Target, the bacterial bicarbonate transport ATP-binding protein CmpD: MRMPNEQMIAVAAGTSDALVEVDRVSIQFPGSRGRGTVVAVEDVCVSIRRGEKFVLLGPSGCGKSTLLTAIGGFIPVSSGEIRVDGKAVTRPSMNRVLVFQDFAQLLPWRTVVNNVEWAIAKRWPKMGAKERAERACHYIERVGLGVQAQQYPNTLSGGQKQRCAIARAFAIQPEILLMDEPFGALDAINREKMQHELNRLWDAEDKRVTIAFVTHDVNEAVHLGHRVMVMSRGPGRLRALVDNPNVGSPPHDASALKLVDELRELLKDTP

Starting nanobody, with each chain numbered sequentially: DVQLVESGGGLVQPGGSLRLSCAASESILYPGPMAWYRQGPGEQRELVAVIIQGILIDYADSVKGRFTISRDNAKNMVYLLMSNLRPEDTAVYYCNRNGRGPWGQGTQVTVSS

Here is the predicted structure of the unmutated complex.
């Protein structure tokens, strides 16, 4: 338990705003054949508020993806506990949906619209076919894939595949959306476009979905995250937790640029 | 550099069952999609089943209702339970990261009377 966050964790646990509670979490893996134990995450305490876009920022190999994956219930923690909506996380759930950089996350034998419809059908099996199709089309249009709706994933660019994965994830209304460097394979122009579109999609929902977003890109963190958690490199530990009033600020905004510089300094500050 | 090793194939009569296993060479758990493919004699490799995030599952129409994909992240294992097997299910079966190489040797399944 780290000194700066002890009071904040206790306060968050005493309110109704915390959706995710990471409580003294460590995560370890067996090393490669004959090697000992790899400690990916060590003694992390943090909470994520409902409806918040929360960014995990740090260098490659710092455990940010490991922690995100554990929040989803895809891997177990070695000690401590993760709770989502007050319940311990021990296995995957449609309430915690992962979108990641790997473009192979779509169903290759289903069209763009059918990939989204398929998830909606899994989430609400009793929803009528017309309502399901309308919902799928709504999210496909929202991510700019209307023209591609009847195409298969193998005809799509990497950015188009990612848009489809995001539409599928939003369409099923998860409690938390987990994004693991989802724009990391895109060039700078397309990455900025996707960041803006993500902010727009998030803002337009009647009930704003909670997002946990992993990146190593400081500009991305400042564009997207209401709060930014800076993690140290291995083992991953909480270095700093920074409030960001600059979400969605235009390029060249002086306050956003100052925060970018601050976060860069925090990333350079190795114990 | 995850290596995937398929096993559990064999000769079985029509209507029989087999469970295929896929062992990952590394202990690191994958949240990404895992899939089973098959390739019959002289045919192209075709996708049979996919599991996304451990709970979102889809199947090719030809095997729906007969095959079950599952995943054990703690053991780094992916399974394909095949039931009510038919001669047309005869193929070499491969597990893969949803179509991405490299491919393993596969495991032969032969369904004949």
């Amino acid at each position: 338990m780290r000194m700066p966050n002890e009071q904040m964790i206790a306060v968050a646990a005493g309110t109704s705003d915390a959706l995710v509670e990471v409580d003294r979490v460590s995560i370890q893996f067996p090393g490669s054949r004959g090697r000992g134990t790899v400690v990916a995450v060590e003694d992390v305490c943090v909470s994520i508020r409902r409806g918040e876009k929360f960014v995990l920022l740090g260098p490659s190999g710092c455990g940010k993806s490991t922690l995100l994956t554990a929040i989803g219930g895809f891997i177990p923690v070695s000690s401590g506990e993760i709770r989502v909506d007050g319940k311990a996380v021990t296995r995957p759930s449609m309430n915690r949906v992962l979108v990641f950089q790997d473009f192979a996350q779509l169903l290759p034998w289903r069209t763009v619209v059918n990939n989204v419809e398929w998830a909606i059908a899994k989430r609400w099996p009793k929803m009528g076919a017309k309502e399901r199709a309308e919902r799928a089309c709504h999210y496909i249009e929202r991510v700019g894939l209307g023209v591609q709706a009847q195409q298969y994933p193998n005809t799509l660019s990497g950015g188009q595949k990612q848009r489809c994965a995001i539409a599928r994830a939003f369409a099923i209304q998860p409690e938390i959306l987990l994004m693991d460097e989802p724009f990391g394979a895109l060039d700078a122009i397309n990455r900025e476009k996707m960041q803006h579109e993500l902010n727009r999609l998030w803002d337009a929902e009647d009930k704003r979905v909670t997002i946990a977003f992993v990146t190593h890109d400081v500009n991305e963190a400042v564009h997207l995250g209401h709060r930014v958690m800076v993690m140290s490199r291995g083992p991953g530990r909480l270095r700093a937790l920074v409030d960001n009033p600059n979400v969605g600020s235009p390029p060249h905004d002086a306050s956003a640029l100052k925060l970018v510089d601050e976060l860069r300094e925090l990333l350079k500050d190795t114990p | 550099d995850v290596q995937l090793v398929e096993s559990g194939g064999g000769l079985v009569q029509p209507g029989g069952s087999l469970r295929l296993s896929c062992a990952a060479s590394e202990s690191i758990l994958y949240p990404g999609p895992m899939a089973w493919y098959r390739q019959g004699p002289g045919e192209q490799r075709e996708l049979v089943a996919v599991i996304i995030q451990g709970i979102l599952i889809d199947y090719a129409d030809s095997v729906k209702g007969r095959f079950t994909i599952s995943r054990d992240n703690a053991k780094n294992m992916v399974y394909l339970l095949m039931s009510n097997l038919r001669p047309e299910d005869t193929a070499v079966y491969y597990c893969n990261r949803n179509g991405r190489g490299p491919w393993g040797q596969g495991t032969q399944v032969t369904v004949s009377s």

All structures and binding outcomes were computed from models of the complex, and none was measured.

The first design, p.Val50Ile/p.Ile52Lys/p.Ile55Leu/p.Asp58Arg, was predicted to be strongly deleterious relative to the starting nanobody. No reliable binding mode emerged. In the binder's CDR2, Ile52 had rested against target Leu107, while Asp58 had hydrogen-bonded to target Trp109 and formed a salt bridge with Arg110. Charge reversal beside that arginine may have contributed, and the starting nanobody remained the current lead.

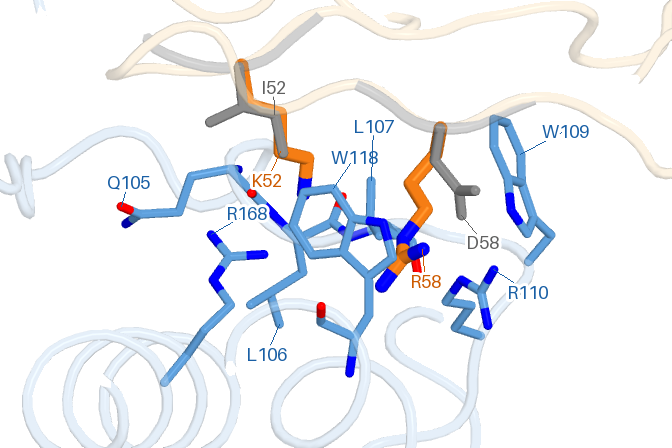
Binder p.Asp58Arg and p.Ile52Lys overlaid on the earlier pose near target Leu107, Trp109 and Arg110, with old side chains gray, new ones orange and target residues blue. Throughout, dashed lines are the polar contacts of just the one model drawn; the text follows the consensus of the predictions, so the two can differ.

The CDR3 replacement p.Asn98Tyr was predicted to be neutral. Asparagine had hydrogen-bonded to the backbone of target Ala104 and Leu106; tyrosine kept the Leu106 bond and lay against Ala104, Gln105 and Leu106. Binder Leu29 and Ile52 lost contacts, perhaps offsetting the extra packing, and the replacement was not retained.

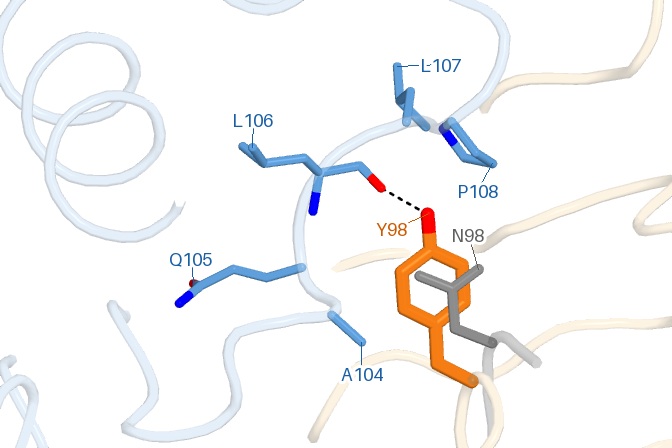
Binder p.Asn98Tyr beside target Ala104, Gln105 and Leu106.

For p.Gly32Leu/p.Pro33Leu/p.Met34Glu/p.Ile55Asp, the predicted effect was negligible. In CDR1, binder Leu32 reached target Phe74, Leu98 and Phe100, and Leu33 met Phe103 in place of Phe100 and Gln105. However, binder Pro31 lost its packing, and Asp55 gave up isoleucine's contacts with target Pro92, Ser93 and Met94. Gains and losses appeared to cancel, leaving the current lead unchanged.

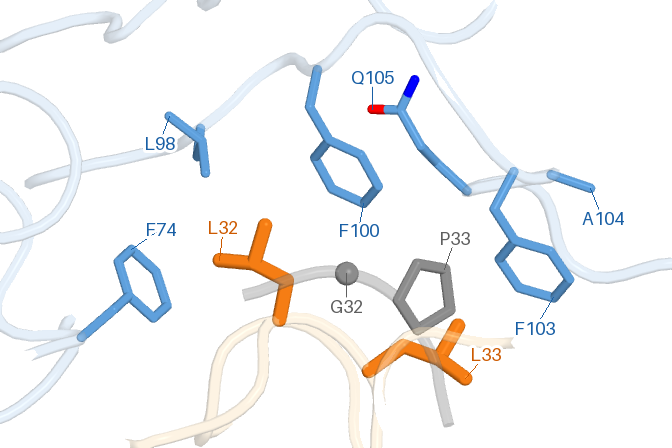
Binder p.Pro33Leu and p.Gly32Leu near target Phe74, Leu98, Phe100 and Phe103.

The design p.Gln53Leu/p.Leu56Met/p.Asp58Ile/p.Tyr59Trp was expected to be a much weaker binder and was discarded. Its placement on the target was uncertain. Nonpolar side chains could not reproduce the polar bonds of binder Asp58, and Gln53 had also hydrogen-bonded to the backbone of target Leu98, so lost polar anchoring was one possible cause.

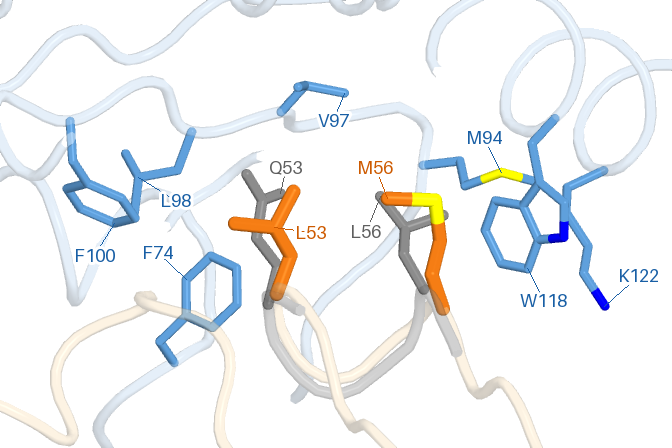
Binder p.Gln53Leu and p.Leu56Met near target Phe74, Met94, Leu98 and Trp118.

With p.Gln53Glu/p.Ile55His/p.Ile57Phe/p.Asp58Val, the predicted effect was strongly negative. Binder Glu53 still touched target Phe74 but lost the Leu98 backbone bond, consistent with a carboxylate lacking glutamine's hydrogen-bond donor. Binder His55 no longer reached target Met94, and Val58 kept only nonpolar contact with Trp109. The current lead stood.

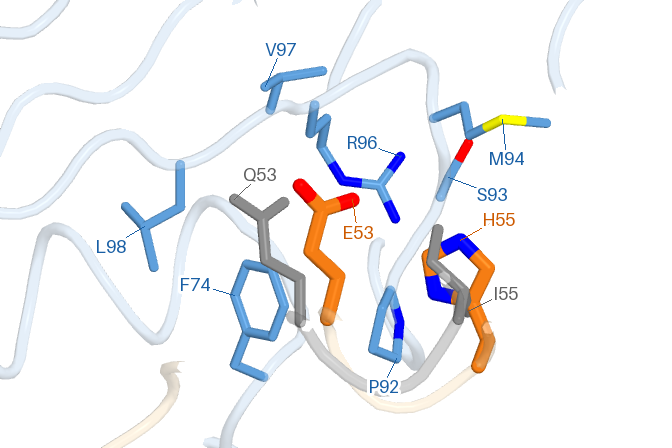
Binder p.Gln53Glu and p.Ile55His near target Phe74, Pro92, Met94 and Leu98.

The replacements p.Pro33Ser/p.Ile52Tyr/p.Leu56Pro/p.Tyr59Gly were predicted to be highly deleterious and were dropped. Binder Tyr52 reached target Trp118 and hydrogen-bonded to Arg168, but Ser33 left Phe100 and Gln105, and Pro56 lost leucine's fit against Met94 and Trp118. The new bond apparently could not make up for the lost packing.

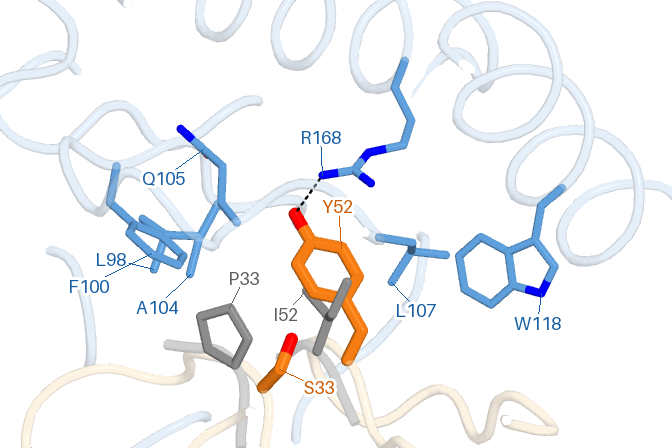
Binder p.Ile52Tyr and p.Pro33Ser near target Phe100, Leu107, Trp118 and Arg168.

The combination p.Leu29Met/p.Gly32Tyr/p.Gly54Leu/p.Asn98Tyr was predicted to be beneficial and became the current lead. Where glycines had offered little or no contact, binder Tyr32 lay against target Phe100 and Leu54 against Pro92. Binder Tyr98 met target Ala104 and Pro108, while Met29 lost leucine's contact with Ile75. Covering more nonpolar surface plausibly helped, although no single replacement could be credited, and p.Asn98Tyr alone had been neutral.

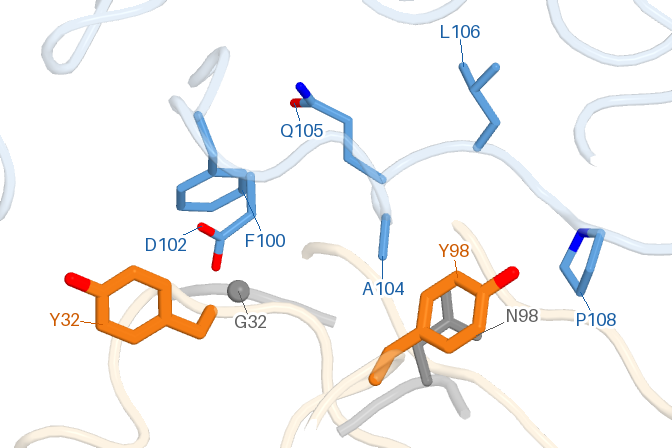
Binder p.Asn98Tyr and p.Gly32Tyr near target Phe100, Ala104 and Pro108.

Against this new lead, p.Tyr32Glu/p.Ile52Ala/p.Ile57Phe/p.Tyr59Gly was expected to be a far weaker binder and was rejected. The model gave no dependable pose. Glutamate replaced the binder ring adjoining target Phe100, and alanine shortened a side chain that now rested on target Gln105 and Leu106; either could have undermined the fit.

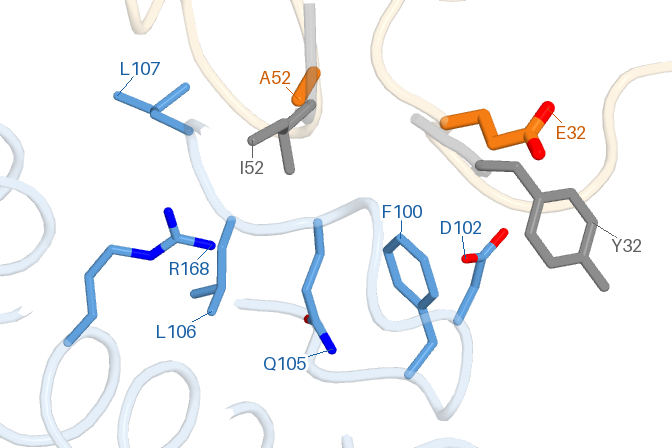
Binder p.Ile52Ala and p.Tyr32Glu near target Phe100, Gln105 and Leu106.

The predicted effect of p.Met34Asp was positive, and this CDR1 replacement was carried into the current lead. Neither side chain touched the target consistently, but the pose shifted. Binder Met29 reached target Phe29, and binder Tyr30 left Ile75, met Phe100 and hydrogen-bonded to Asp180. The benefit was probably indirect, perhaps through loop positioning. An acid here was no guarantee, since Glu34 had been part of a neutral design.

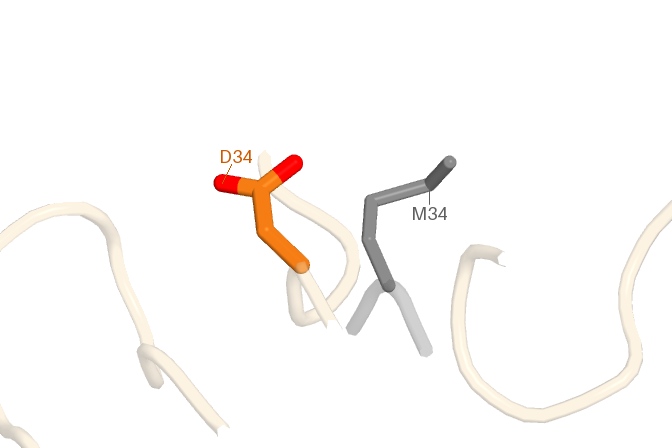
Binder p.Met34Asp, with no target residue close enough to be drawn.

The CDR2 design p.Ile52Met/p.Leu56Met/p.Asp58Tyr/p.Tyr59Ile was predicted to be severely deleterious. It could not be placed reliably and was set aside. Binder Ile52, Leu56 and Asp58 had all contacted target Trp118, so the replacements may have disturbed that shared fit while also removing the salt bridge to Arg110.

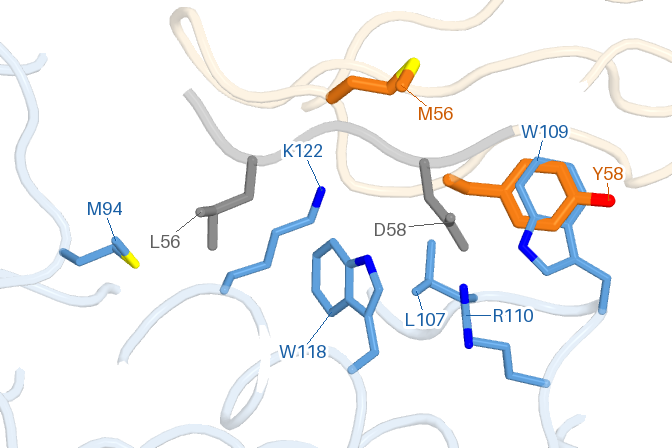
Binder p.Asp58Tyr and p.Leu56Met overlaid on the earlier pose near target Trp109, Arg110 and Trp118.

A large negative effect was predicted for p.Pro33His/p.Leu56Gln/p.Ile57Met/p.Tyr59Asn, which was not kept. Binder His33 lost target Phe100, and Gln56 put a polar amide against Met94 and Trp118, where leucine presumably fitted better. Binder Met57 preserved a backbone hydrogen bond to target Lys122 and Asn59 added one to Trp109, but binder Arg100 lost its salt bridge with Asp102.

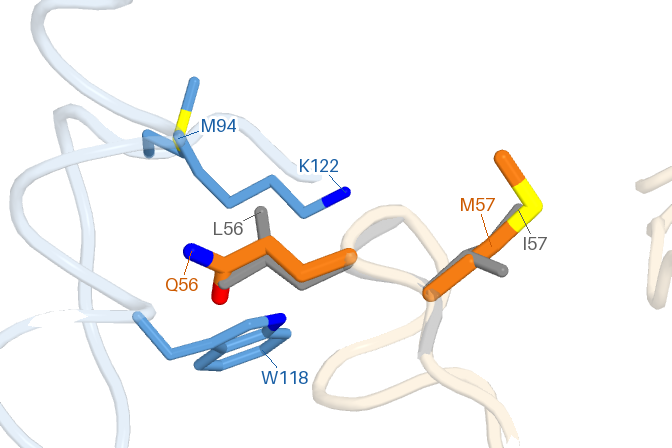
Binder p.Leu56Gln and p.Ile57Met near target Met94, Trp118 and Lys122.

The design p.Val50Leu/p.Leu56Arg/p.Ile57Leu/p.Tyr98Gln was expected to bind much more weakly than the current lead, which was retained. No trustworthy pose was obtained. Arginine at binder position 56 would have brought positive charge near target Lys122, and Gln98 removed a ring that had covered Ala104 and Gln105, but these explanations remained tentative.

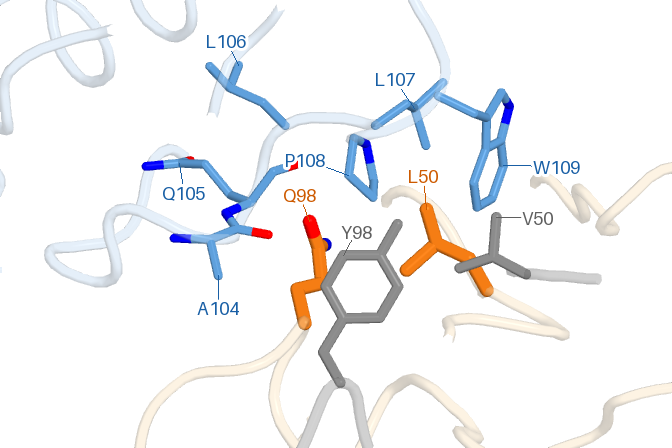
Binder p.Tyr98Gln and p.Val50Leu near target Ala104, Gln105 and Trp109.

For p.Tyr30Ile/p.Val50Phe/p.Gln53Leu/p.Tyr98Phe, the predicted effect was sharply negative, and the design was abandoned. In a shifted pose, binder Phe50 contacted target Leu107, Trp109 and Trp118. However, binder residues 30, 53 and 98 lost their hydrogen bonds to target Asp180, Leu98 and Leu106, respectively, suggesting that added nonpolar bulk was a poor substitute.

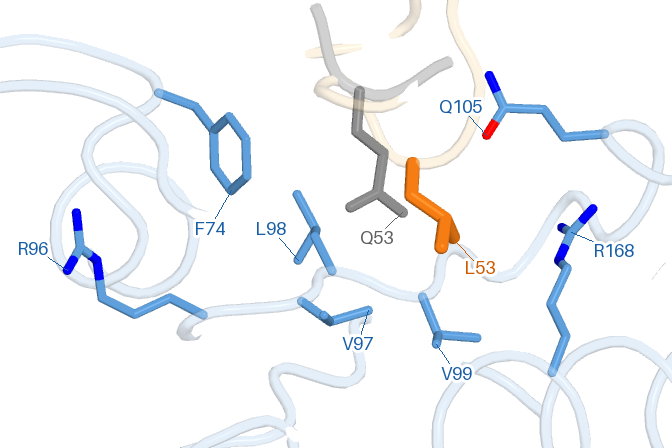
Binder p.Gln53Leu near target Phe74, Leu98 and Gln105.

The replacements p.Tyr30His/p.Tyr32Phe/p.Ile57Thr/p.Tyr98Asn were predicted to be strongly deleterious and were not adopted. Binder Phe32 preserved the contact with target Phe100, but His30 lost tyrosine's contacts with Thr69, Phe100 and Asp180, possibly for lack of reach. Binder Asn98 touched only target Ala104, without the Leu106 backbone bond.

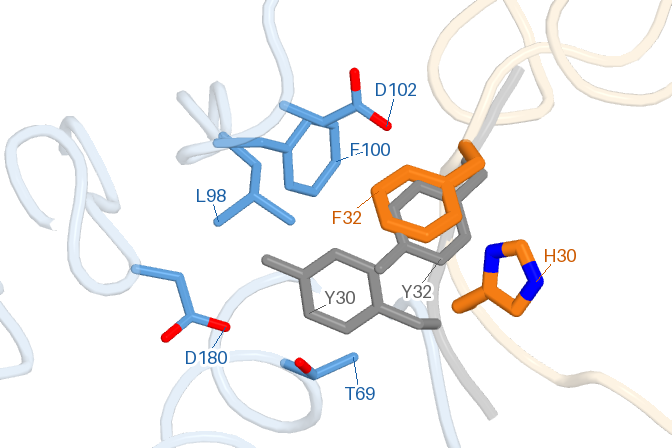
Binder p.Tyr30His and p.Tyr32Phe near target Thr69, Phe100 and Asp180.

The design p.Pro33Ile/p.Gln53His/p.Leu54Gly/p.Tyr98Asn was expected to be a substantially weaker binder. Binder His53 kept the backbone bond to target Leu98 but left Phe74, Gly54 only grazed Phe74 and Pro92, and Asn98 turned to Asp102. Binder Tyr30 also lost its bond to target Asp180. These losses probably outweighed the contact that Ile33 added with target Gln105, and the current lead was kept.

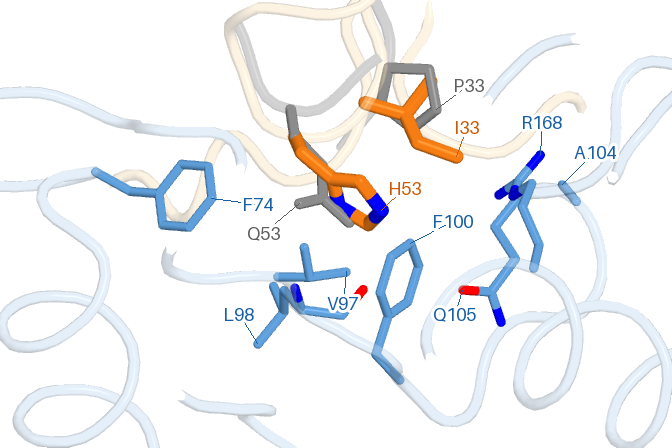
Binder p.Gln53His and p.Pro33Ile near target Phe74, Val97, Leu98 and Phe100.

The best design overall, p.Leu29Met/p.Gly32Tyr/p.Met34Asp/p.Gly54Leu/p.Asn98Tyr, had a confidently modelled interface and was expected to be a much stronger binder than the starting nanobody.

Final sequence: DVQLVESGGGLVQPGGSLRLSCAASESIMYPYPDAWYRQGPGEQRELVAVIIQLILIDYADSVKGRFTISRDNAKNMVYLLMSNLRPEDTAVYYCNRYGRGPWGQGTQVTVSS

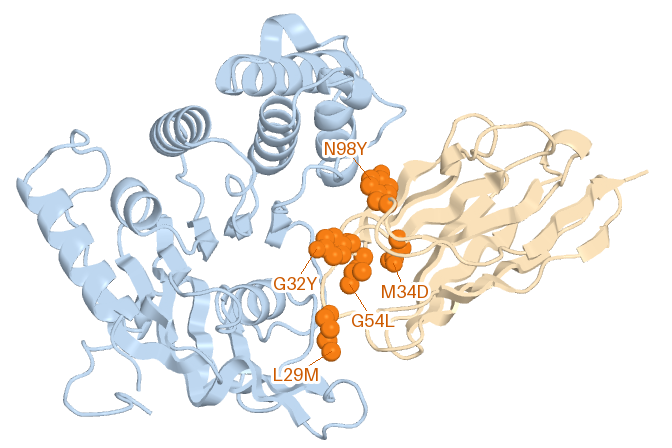
The final complex, with the target pale blue, the binder pale orange and side chains differing from the start as orange spheres.

Overall, the predictions favored broad nonpolar coverage of CmpD, secured by a few polar anchors. In CDR2, the binder's preferred residues were aliphatic Ile52 and Leu56 around target Trp118, Leu54 against Phe74 and Pro92, Gln53 bonded to the Leu98 backbone, and acidic Asp58 engaging Trp109 and Arg110. In CDR1, Tyr30, Tyr32 and Pro33 gathered around target Phe100, with Tyr30 bonded to Asp180 and Asp34 apparently acting indirectly. In CDR3, Tyr98 lay along target Ala104 to Leu106, and basic Arg100 paired with Asp102.

The predictions disfavored removing these anchors, placing charge on the nonpolar contacts, or remodelling CDR2 extensively. Every design that replaced binder Tyr30, Ile52, Gln53, Leu56 or Asp58 fared far worse, although none of these positions was changed alone, so their individual importance remained an inference.